# Designing a minibinder for a Streptomyces N-acetyltransferase

A tryptophan, the only one in this Streptomyces N-acetyltransferase, sits on a strand in the binding site, amid aromatic rings, arginines and acidic side chains. The binder is a 65-residue minibinder. Every structure and outcome here is a computed prediction, and none has been confirmed by experiment.

Target sequence: MTPALVVRDMALADVDRVSEIRIRGRQSAYRGLLPQPYLDAPSVAEDAERRRARFGQGGAGVVNLVVEQAGRVVGRAAHGGCRDGEVRADDTELYAIYVDTEYLGRGVGRVLLQESVRRAGALGYSRTYLWVLKGNATARRFYERAGLHADGAEEPFEVEGVAVPEVRHLGHLPL

Starting binder: MDERAKKFLEKLKKKVKDDEFGKEFLEEVFKKFEEEEGDLSDEELEEIARRSMAHYRHKFFGGNM

Structure prediction before any mutation:
Amino acid sequence: MTPALVVRDMALADVDRVSEIRIRGRQSAYRGLLPQPYLDAPSVAEDAERRRARFGQGGAGVVNLVVEQAGRVVGRAAHGGCRDGEVRADDTELYAIYVDTEYLGRGVGRVLLQESVRRAGALGYSRTYLWVLKGNATARRFYERAGLHADGAEEPFEVEGVAVPEVRHLGHLPL
Amino acid sequence: MDERAKKFLEKLKKKVKDDEFGKEFLEEVFKKFEEEEGDLSDEELEEIARRSMAHYRHKFFGGNM
């Protein structure tokens, strides 16, 4: 019997675990897509310290969620108002979703996305979008199956002098 | 920093939410404008701001994996 996935708001006590998932997740998911020195430079301890200092200070419009299985946090999502310079009252943005690499393929990303989108819809948002690396085929298939489709927008993500393209995926709520 | 860049920053500041994310993003844009020597065109200012937003989404949130 597999323990249930439980989605809830992120708490201060989750910071260390969220930072571990973030650092390891980026090293895995972005391998071959972003420069390796960039992926390897951050430490979990330093990321957690910075995130702890910022906890609760992202403003009223940012929602941070975690998902637990058997009391262990295994994924994180963040969403909020549009930050692209286009400001519409009915647009929301998925800023991040990342999952513990040992829990991939178990529905963690799906429940985080579903809860983020549900909360956005309950607040009256009509569209959601996200940016994802163009070369991240696995993530893009996941978002497309969920109803978020590439809308033609592309922007460079510049890191360590290398421009890596990101594309925008957009969906109308409800997905 | 030249006068065009200052005006661009003031306009950007009005569009960005006054929260910790917005403040750190604007500081990063400010630093990049100061690192450039010479006058920047409107297109260059906009490109720096867009690239800074992408950088900051990854730095602050971690990206969509």
């Amino acid at each position: 019997m597999t323990p249930a996935l439980v989605v809830r708001d992120m708490a201060l006590a989750d910071v260390d675990r969220v930072s571990e998932i973030r650092i390891r997740g980026r090293q895995s998911a972005y391998r071959g897509l972003l420069p390796q020195p960039y992926l390897d430079a951050p430490s979990v301890a330093e990321d957690a310290e910075r995130r702890r200092a910022r906890f609760g200070q992202g403003g009223a419009g940012v929602v941070n969620l975690v998902v637990e299985q058997a009391g262990r946090v295994v994924g994180r999502a963040a969403h909020g108002g549009c930050r692209d310079g286009e400001v519409r009252a009915d647009d929301t943005e998925l800023y991040a979703i990342y999952v513990d690499t040992e829990y991939l393929g178990r529905g963690v990303g799906r429940v985080l996305l579903q809860e983020s989108v549900r909360r956005a819809g309950a607040l009256g948002y009509s569209r959601t979008y996200l940016w994802v690396l163009k070369g991240n085929a696995t993530a893009r298939r996941f978002y497309e199956r969920a109803g978020l489709h590439a809308d033609g927008a592309e922007e460079p993500f510049e890191v360590e002098g290398v421009a890596v393209p990101e594309v925008r995926h957009l969906g109308h709520l409800p997905l | 920093m030249d006068e065009r860049a200052k005006k661009f920053l003031e306009k950007l500041k009005k569009k960005v939410k006054d929260d910790e994310f917005g403040k750190e993003f604007l500081e990063e844009v400010f630093k990049k404008f100061e690192e450039e020597e010479g006058d920047l065109s409107d297109e260059e200012l906009e490109e720096i701001a867009r690239r800074s937003m992408a950088h900051y989404r990854h730095k602050f949130f971690g990206g969509n994996m």

The starting design meets the target mainly through its third helix and C-terminal tail, and serves as the first running best. Replacements always refer to the binder.

## Variant 1

What do G62D and N64F do in the tail?

Result: The pair gives a predicted loss, with no reliable pose. Binder G62 makes a backbone hydrogen bond to target R26, and binder N64 hydrogen-bonds to the backbone of target L94, I97 and W131. Aspartate may restrict the tail's shape, and a phenyl ring cannot supply asparagine's hydrogen bonds. Neither replacement is kept.

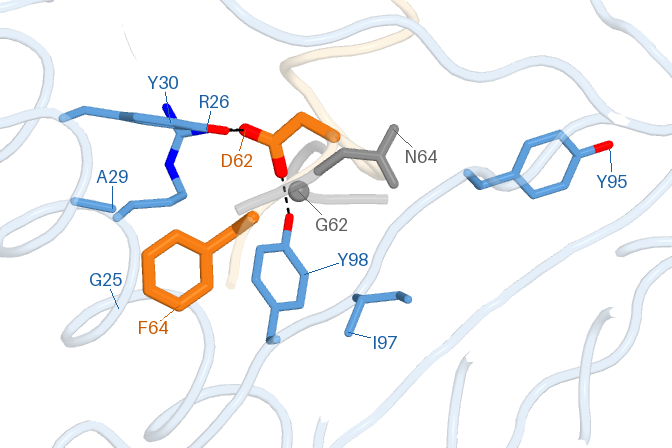
N64F and G62D near target R26, Y30 and I97, with old side chains gray, new ones orange and target residues blue. Only one of the repeated predictions is pictured each time, with dashes for its possible hydrogen bonds; the discussion ignores those that don't recur across predictions.

## Variant 2

How do F21E in helix 2 and H58N in helix 3 fare?

Result: This variant comes out ahead in the prediction and becomes the running best. The pose shifts. Where binder F21 lay against target R83, E21 forms salt bridges with target R50 and R54, a plausible charge match. Binder N58 keeps the hydrogen bond to target R26 and trades the one to E166 for Y38. Either replacement could be responsible.

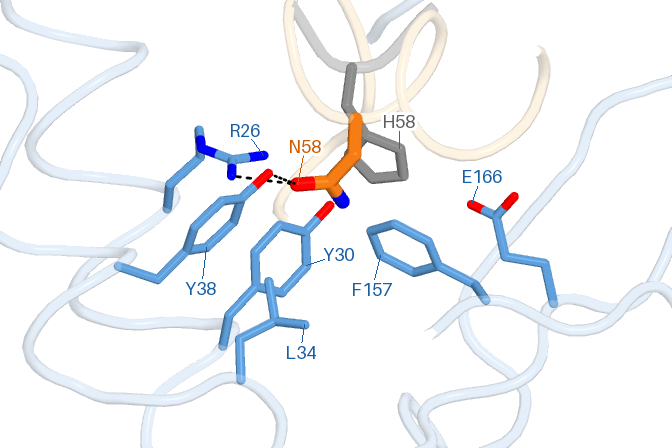
H58N with target R26, Y30, Y38, F157 and E166.

## Variant 3

What follows from D19E in the loop before helix 2, with E47L in helix 3?

Result: A large predicted loss follows, and both are dropped. The binder cannot be placed with confidence. Binder D19 forms a salt bridge with target R54, while binder E47 only grazes target P156. Glutamate preserves the charge at position 19, so these contacts do not readily explain the loss.

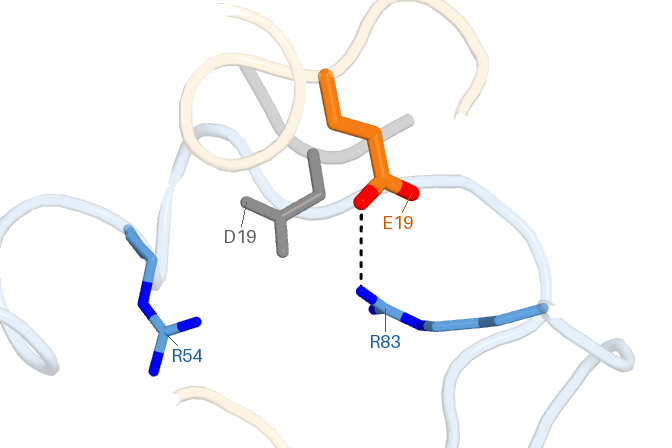
D19E with target R54 and R83.

## Variant 4

What happens with E47V and Y56W, both in helix 3?

Result: The variant is a poorer predicted binder and is set aside. Binder V47 finds no lasting contact, and W56 rests on target R83 as the tyrosine did. Elsewhere, binder R57 loses its salt bridge to target E155, and binder F61 its backbone hydrogen bond to target R22. The larger ring may nudge the helix.

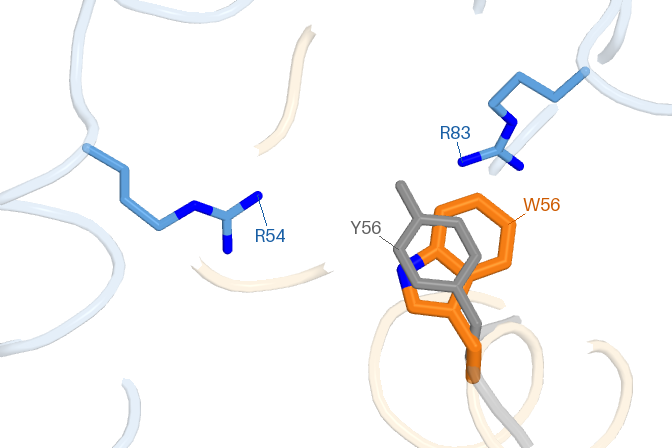
Y56W with target R54 and R83.

## Variant 5

How does D18Q in the loop combine with Y56I?

Result: The pair falls far behind in the prediction and is discarded. No dependable pose emerges. In the running best, binder D18 touches target G59 and binder Y56 lies against target R83. Branched isoleucine may be a poor substitute for a flat ring beside arginine, though the loop change could also matter.

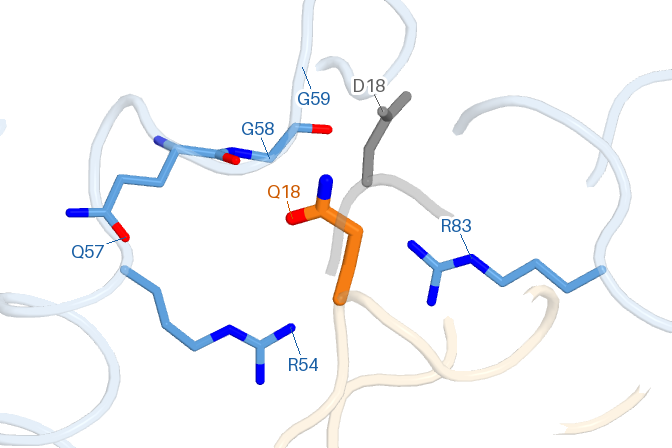
D18Q, overlaid on the earlier pose, with target R54, G59 and R83.

## Variant 6

What is the effect of E21H with Y56F?

Result: The complex is predicted to be strongly destabilized, so the running best stands. The pose becomes uncertain. Histidine removes the negative charge that pairs binder position 21 with target R50 and R54, a likely cost. Phenylalanine keeps the ring at position 56, but the missing hydroxyl may count too.

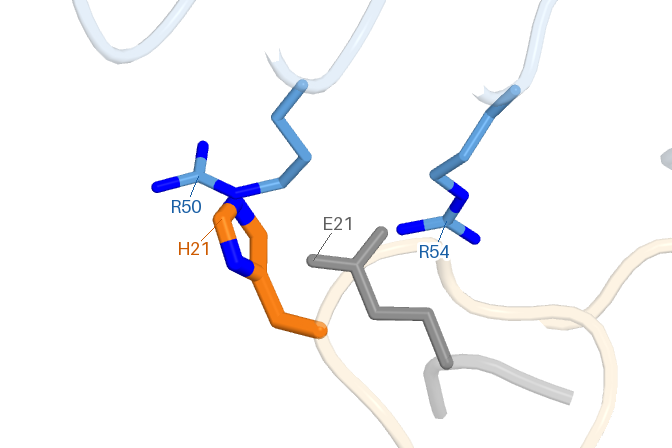
E21H, overlaid on the earlier pose, with target R50 and R54.

## Variant 7

And E21D with Y56R?

Result: The predicted loss is large, and neither is retained. Again the binder has no reliable placement. Aspartate keeps the charge at binder position 21 but may be too short for target R50 and R54. Arginine at binder position 56 puts a positive charge where tyrosine met target R83, which could be repulsive.

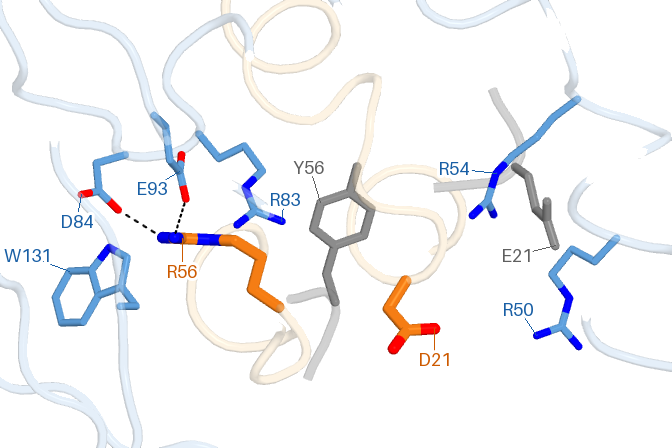
Y56R and E21D with target R50, R54, R83 and D84.

## Variant 8

How does Y56W fare alongside F61L at the end of helix 3?

Result: This variant comes out behind in the prediction and is dropped. Binder W56 still lies against target R83. Binder L61 retains contact with target Y95 but gives up the phenylalanine's contacts with R22, R83 and A96. Both variants carrying Y56W show predicted losses, so leucine need not be the cause.

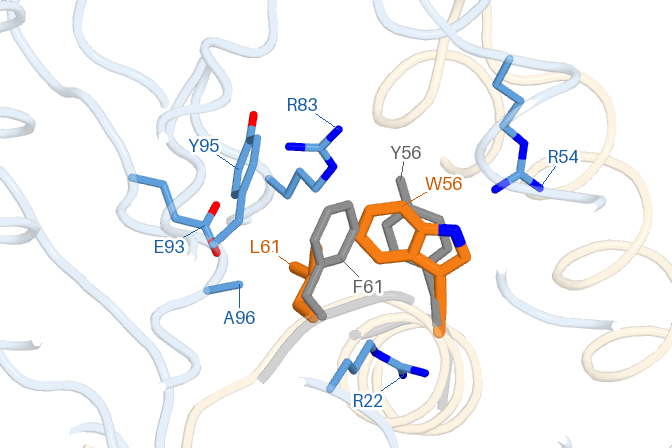
F61L and Y56W with target R22, R83, Y95 and A96.

## Variant 9

What do R57H in helix 3 and M65I at the tail's tip do?

Result: They make a much poorer predicted binder, without a trustworthy pose, and are not kept. Binder R57 forms salt bridges with target D84, E155 and E166, which shorter, mostly neutral histidine is unlikely to sustain. Binder M65 nestles against target I97, V99 and F142, where branched isoleucine may fit less easily.

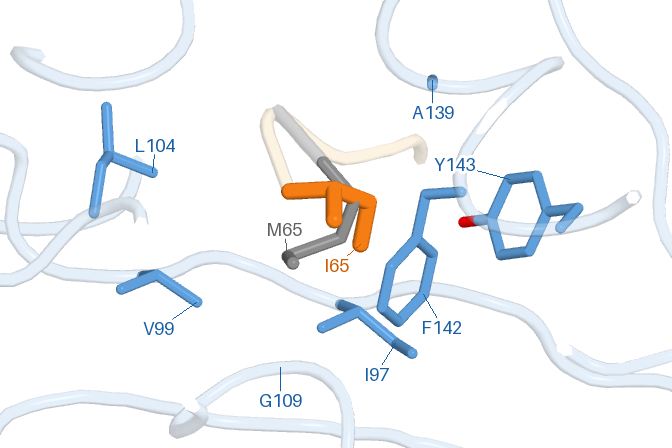
M65I with target I97, V99, A139 and F142.

## Variant 10

What comes of N58H and K59Y, neighbors in helix 3?

Result: The pair yields a predicted gain and is carried forward. The pose shifts, and the restored binder H58 regains its hydrogen bond to target E166 and its contact with Y30. Binder K59 sat near the like charge of target R50, whereas Y59 packs against that arginine and hydrogen-bonds to it. Relieving repulsion plausibly helps, even as binder E21 loses its salt bridge to target R50.

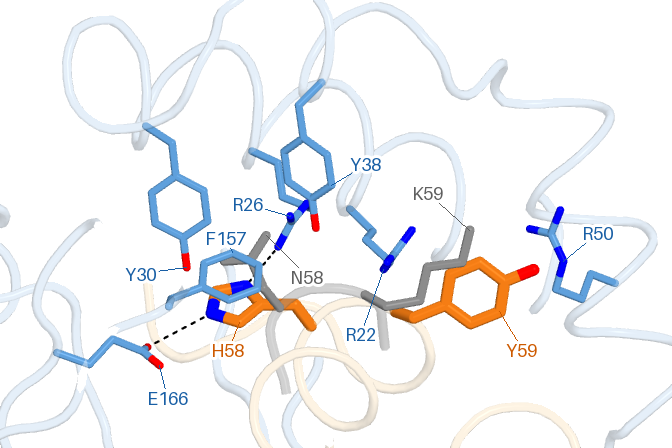
N58H and K59Y with target R26, Y30, R50 and E166.

## Variant 11

How do V16Y in the loop and H55N in helix 3 perform?

Result: They trail far behind in the prediction and are set aside. No pose is convincing. Binder V16 touches target R83, where tyrosine may be too bulky. Binder H55 lies against target F157 and V159 and hydrogen-bonds to the E158 backbone, a combination that smaller asparagine may not reproduce.

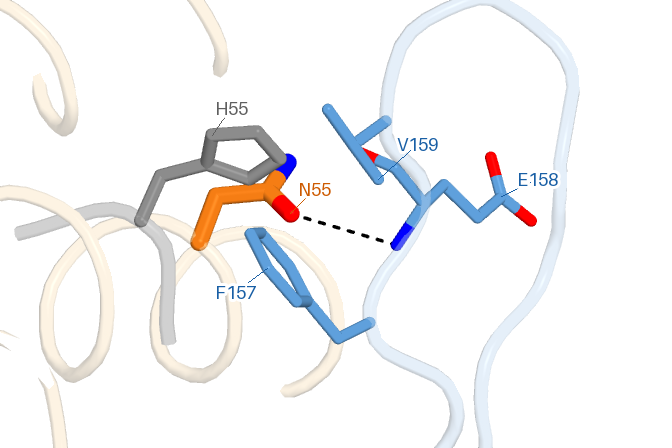
H55N with target F157, E158 and V159.

## Variant 12

What happens when R50L accompanies F61I in helix 3?

Result: The pair is predicted to destabilize the complex greatly, and the running best is unchanged. The binder's position becomes uncertain. Leucine cannot form the salt bridge between binder R50 and target E155. Isoleucine may also sit awkwardly where binder F61 meets target V62, A78, R83 and Y95.

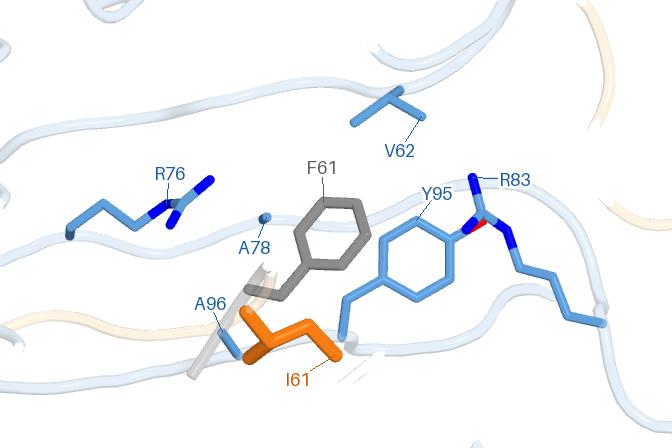
F61I, overlaid on the earlier pose, with target V62, A78, R83 and Y95.

## Variant 13

What do E47R and A54R in helix 3 do?

Result: They are predicted to stabilize the complex, giving a new running best. Both original residues make only glancing contact. Binder R47 now forms a salt bridge with target E158. Binder R54 reaches across target W131, E155 and F157, hydrogen-bonds to the P156 backbone and pairs with E166. Long, positive side chains appear to suit this acidic, aromatic surface, though their separate contributions are unknown.

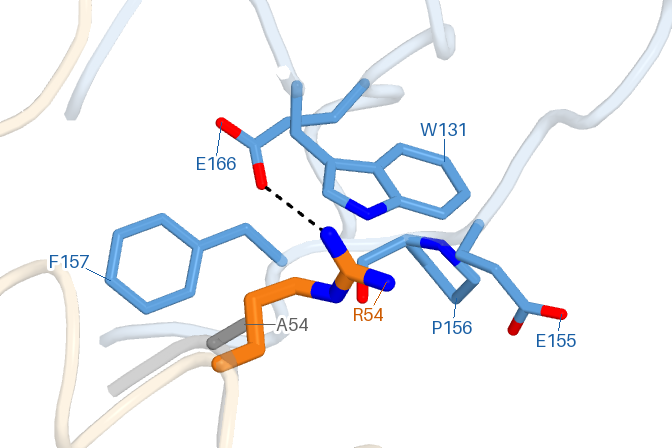
A54R with target W131, E155, P156, F157 and E166.

## Variant 14

What is the effect of D19V in the loop with R47H in helix 3?

Result: The variant is a far poorer predicted binder and is discarded. Binder D19 loses its salt bridge to target R54, and binder R47 its bridge to target E158. Neither new residue holds a lasting contact, suggesting that charge matters at one or both positions.

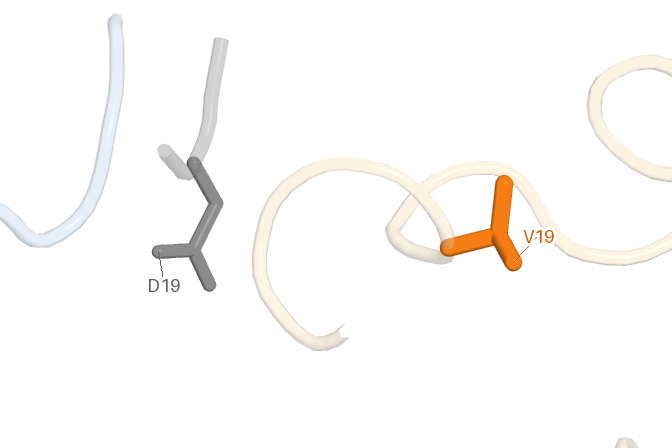
D19V with the old binder overlaid on the new pose and no target residue near enough to draw.

## Variant 15

How do D18N in the loop and F61D at the end of helix 3 fare?

Result: The variant is a better predicted binder and becomes the running best. Binder N18 only brushes the target loop that D18 packed against. Binder D61 gives up the ring's contacts with target V62 and A78, keeps Y95, and adds a salt bridge to R83 and a backbone hydrogen bond to R76. Binder E21 also regains its bridge to target R50. Charge pairing may offer what leucine and isoleucine could not at position 61, but D18N may share the credit.

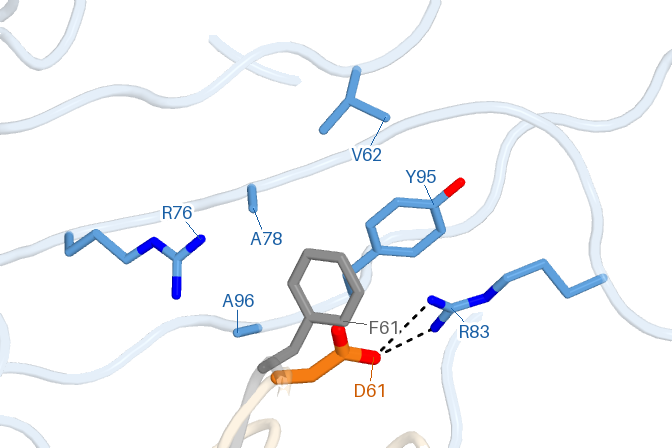
F61D with target V62, R76, A78, R83 and Y95.

## Variant 16

What follows from K15R in helix 1 and R57W in helix 3?

Result: The prediction shows a large loss, so neither stays. Binder R15 hydrogen-bonds to the backbone of target R83, a residue the lysine packed against. Binder W57 lies against target R83 and W131 but forfeits the salt bridges to D84 and E93. Those bridges probably outweigh any repulsion between binder R57 and target R83.

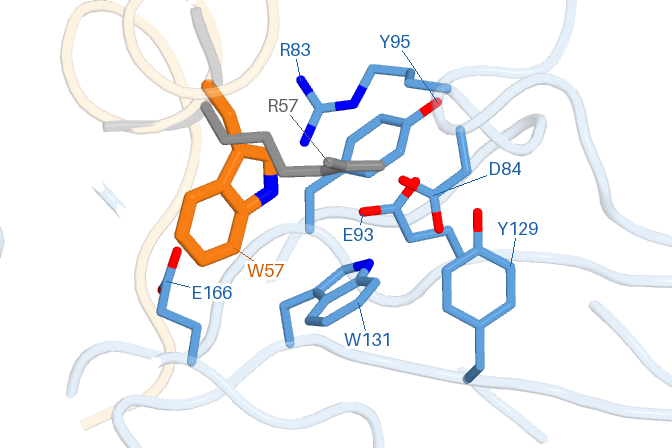
R57W with target R83, D84, E93 and W131.

## Variant 17

What do D19N in the loop and N64D in the tail do?

Result: They come out far behind in the prediction and are dropped. The pose shifts, and binder N19 lacks the salt bridge to target R54. Binder D64 leaves the site formed by target L94, I97 and W131, merely skimming target R51, R54, Q57 and G58. Aspartate's side chain cannot donate hydrogen bonds to backbone carbonyls, which may explain the move.

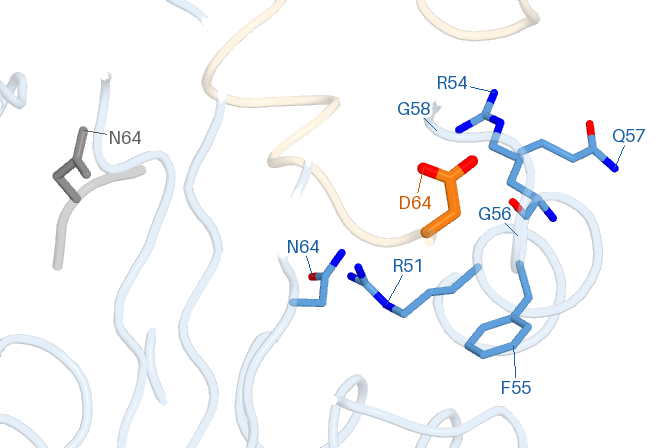
N64D, with the old binder overlaid on the new pose, near target R51, R54, Q57 and G58.

## Variant 18

How do R51Y and H55L in helix 3 perform?

Result: A large predicted loss leaves the running best in place. Binder Y51 trades a salt bridge with target E158 for a hydrogen bond to its backbone. Binder L55 still touches target F157 but loses histidine's hydrogen bond to that same backbone, and binder H58 loses its bond to target R26. Packing seems not to compensate for these polar contacts.

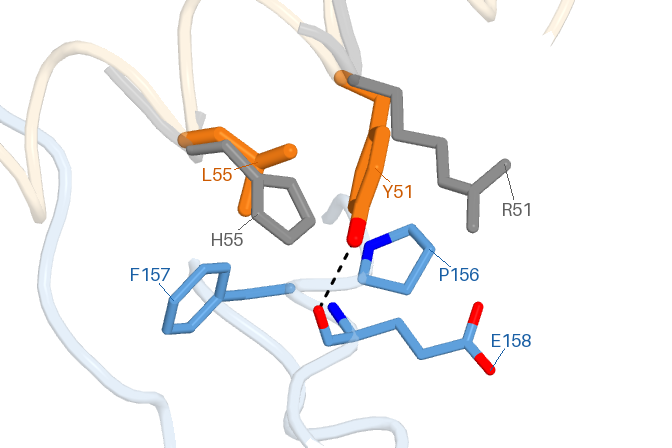
R51Y and H55L with target P156, F157 and E158.

## What this target wants from a binder

Variant 15 is the overall best, far ahead of the start in the prediction and with a confidently modelled interface. It carries D18N, F21E, E47R, A54R, K59Y and F61D, with histidine restored at position 58.

Final binder: MDERAKKFLEKLKKKVKNDEEGKEFLEEVFKKFEEEEGDLSDEELERIARRSMRHYRHYFDGGNM

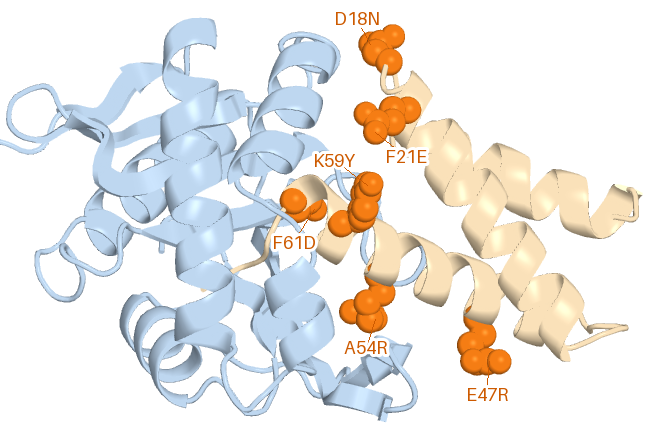
The final complex, with the target pale blue, the binder pale orange and side chains that differ from the start as orange spheres.

Because replacements come in pairs, preferences at single positions are inferences. The predictions favor matching the target's charges patch by patch. Binder arginines R50, R51, R54 and R57 meet the acidic target residues E155, E158, E166 and D84/E93, respectively. Binder D19 and E21 face the basic target R50/R54 patch, and binder D61 pairs with target R83.

They also favor rings that can hydrogen-bond: binder H55 and H58 beside target F157, Y56 at target R54, and Y59 at target R50. In the tail, they favor glycines at binder positions 62 and 63, asparagine at 64 to bond with the target backbone, and flexible methionine at 65.

The predictions argue against removing salt-bridging charges, changing side-chain length at binder positions 19 and 21, replacing binder H55 or Y56, or putting a ring or an acid in place of binder N64.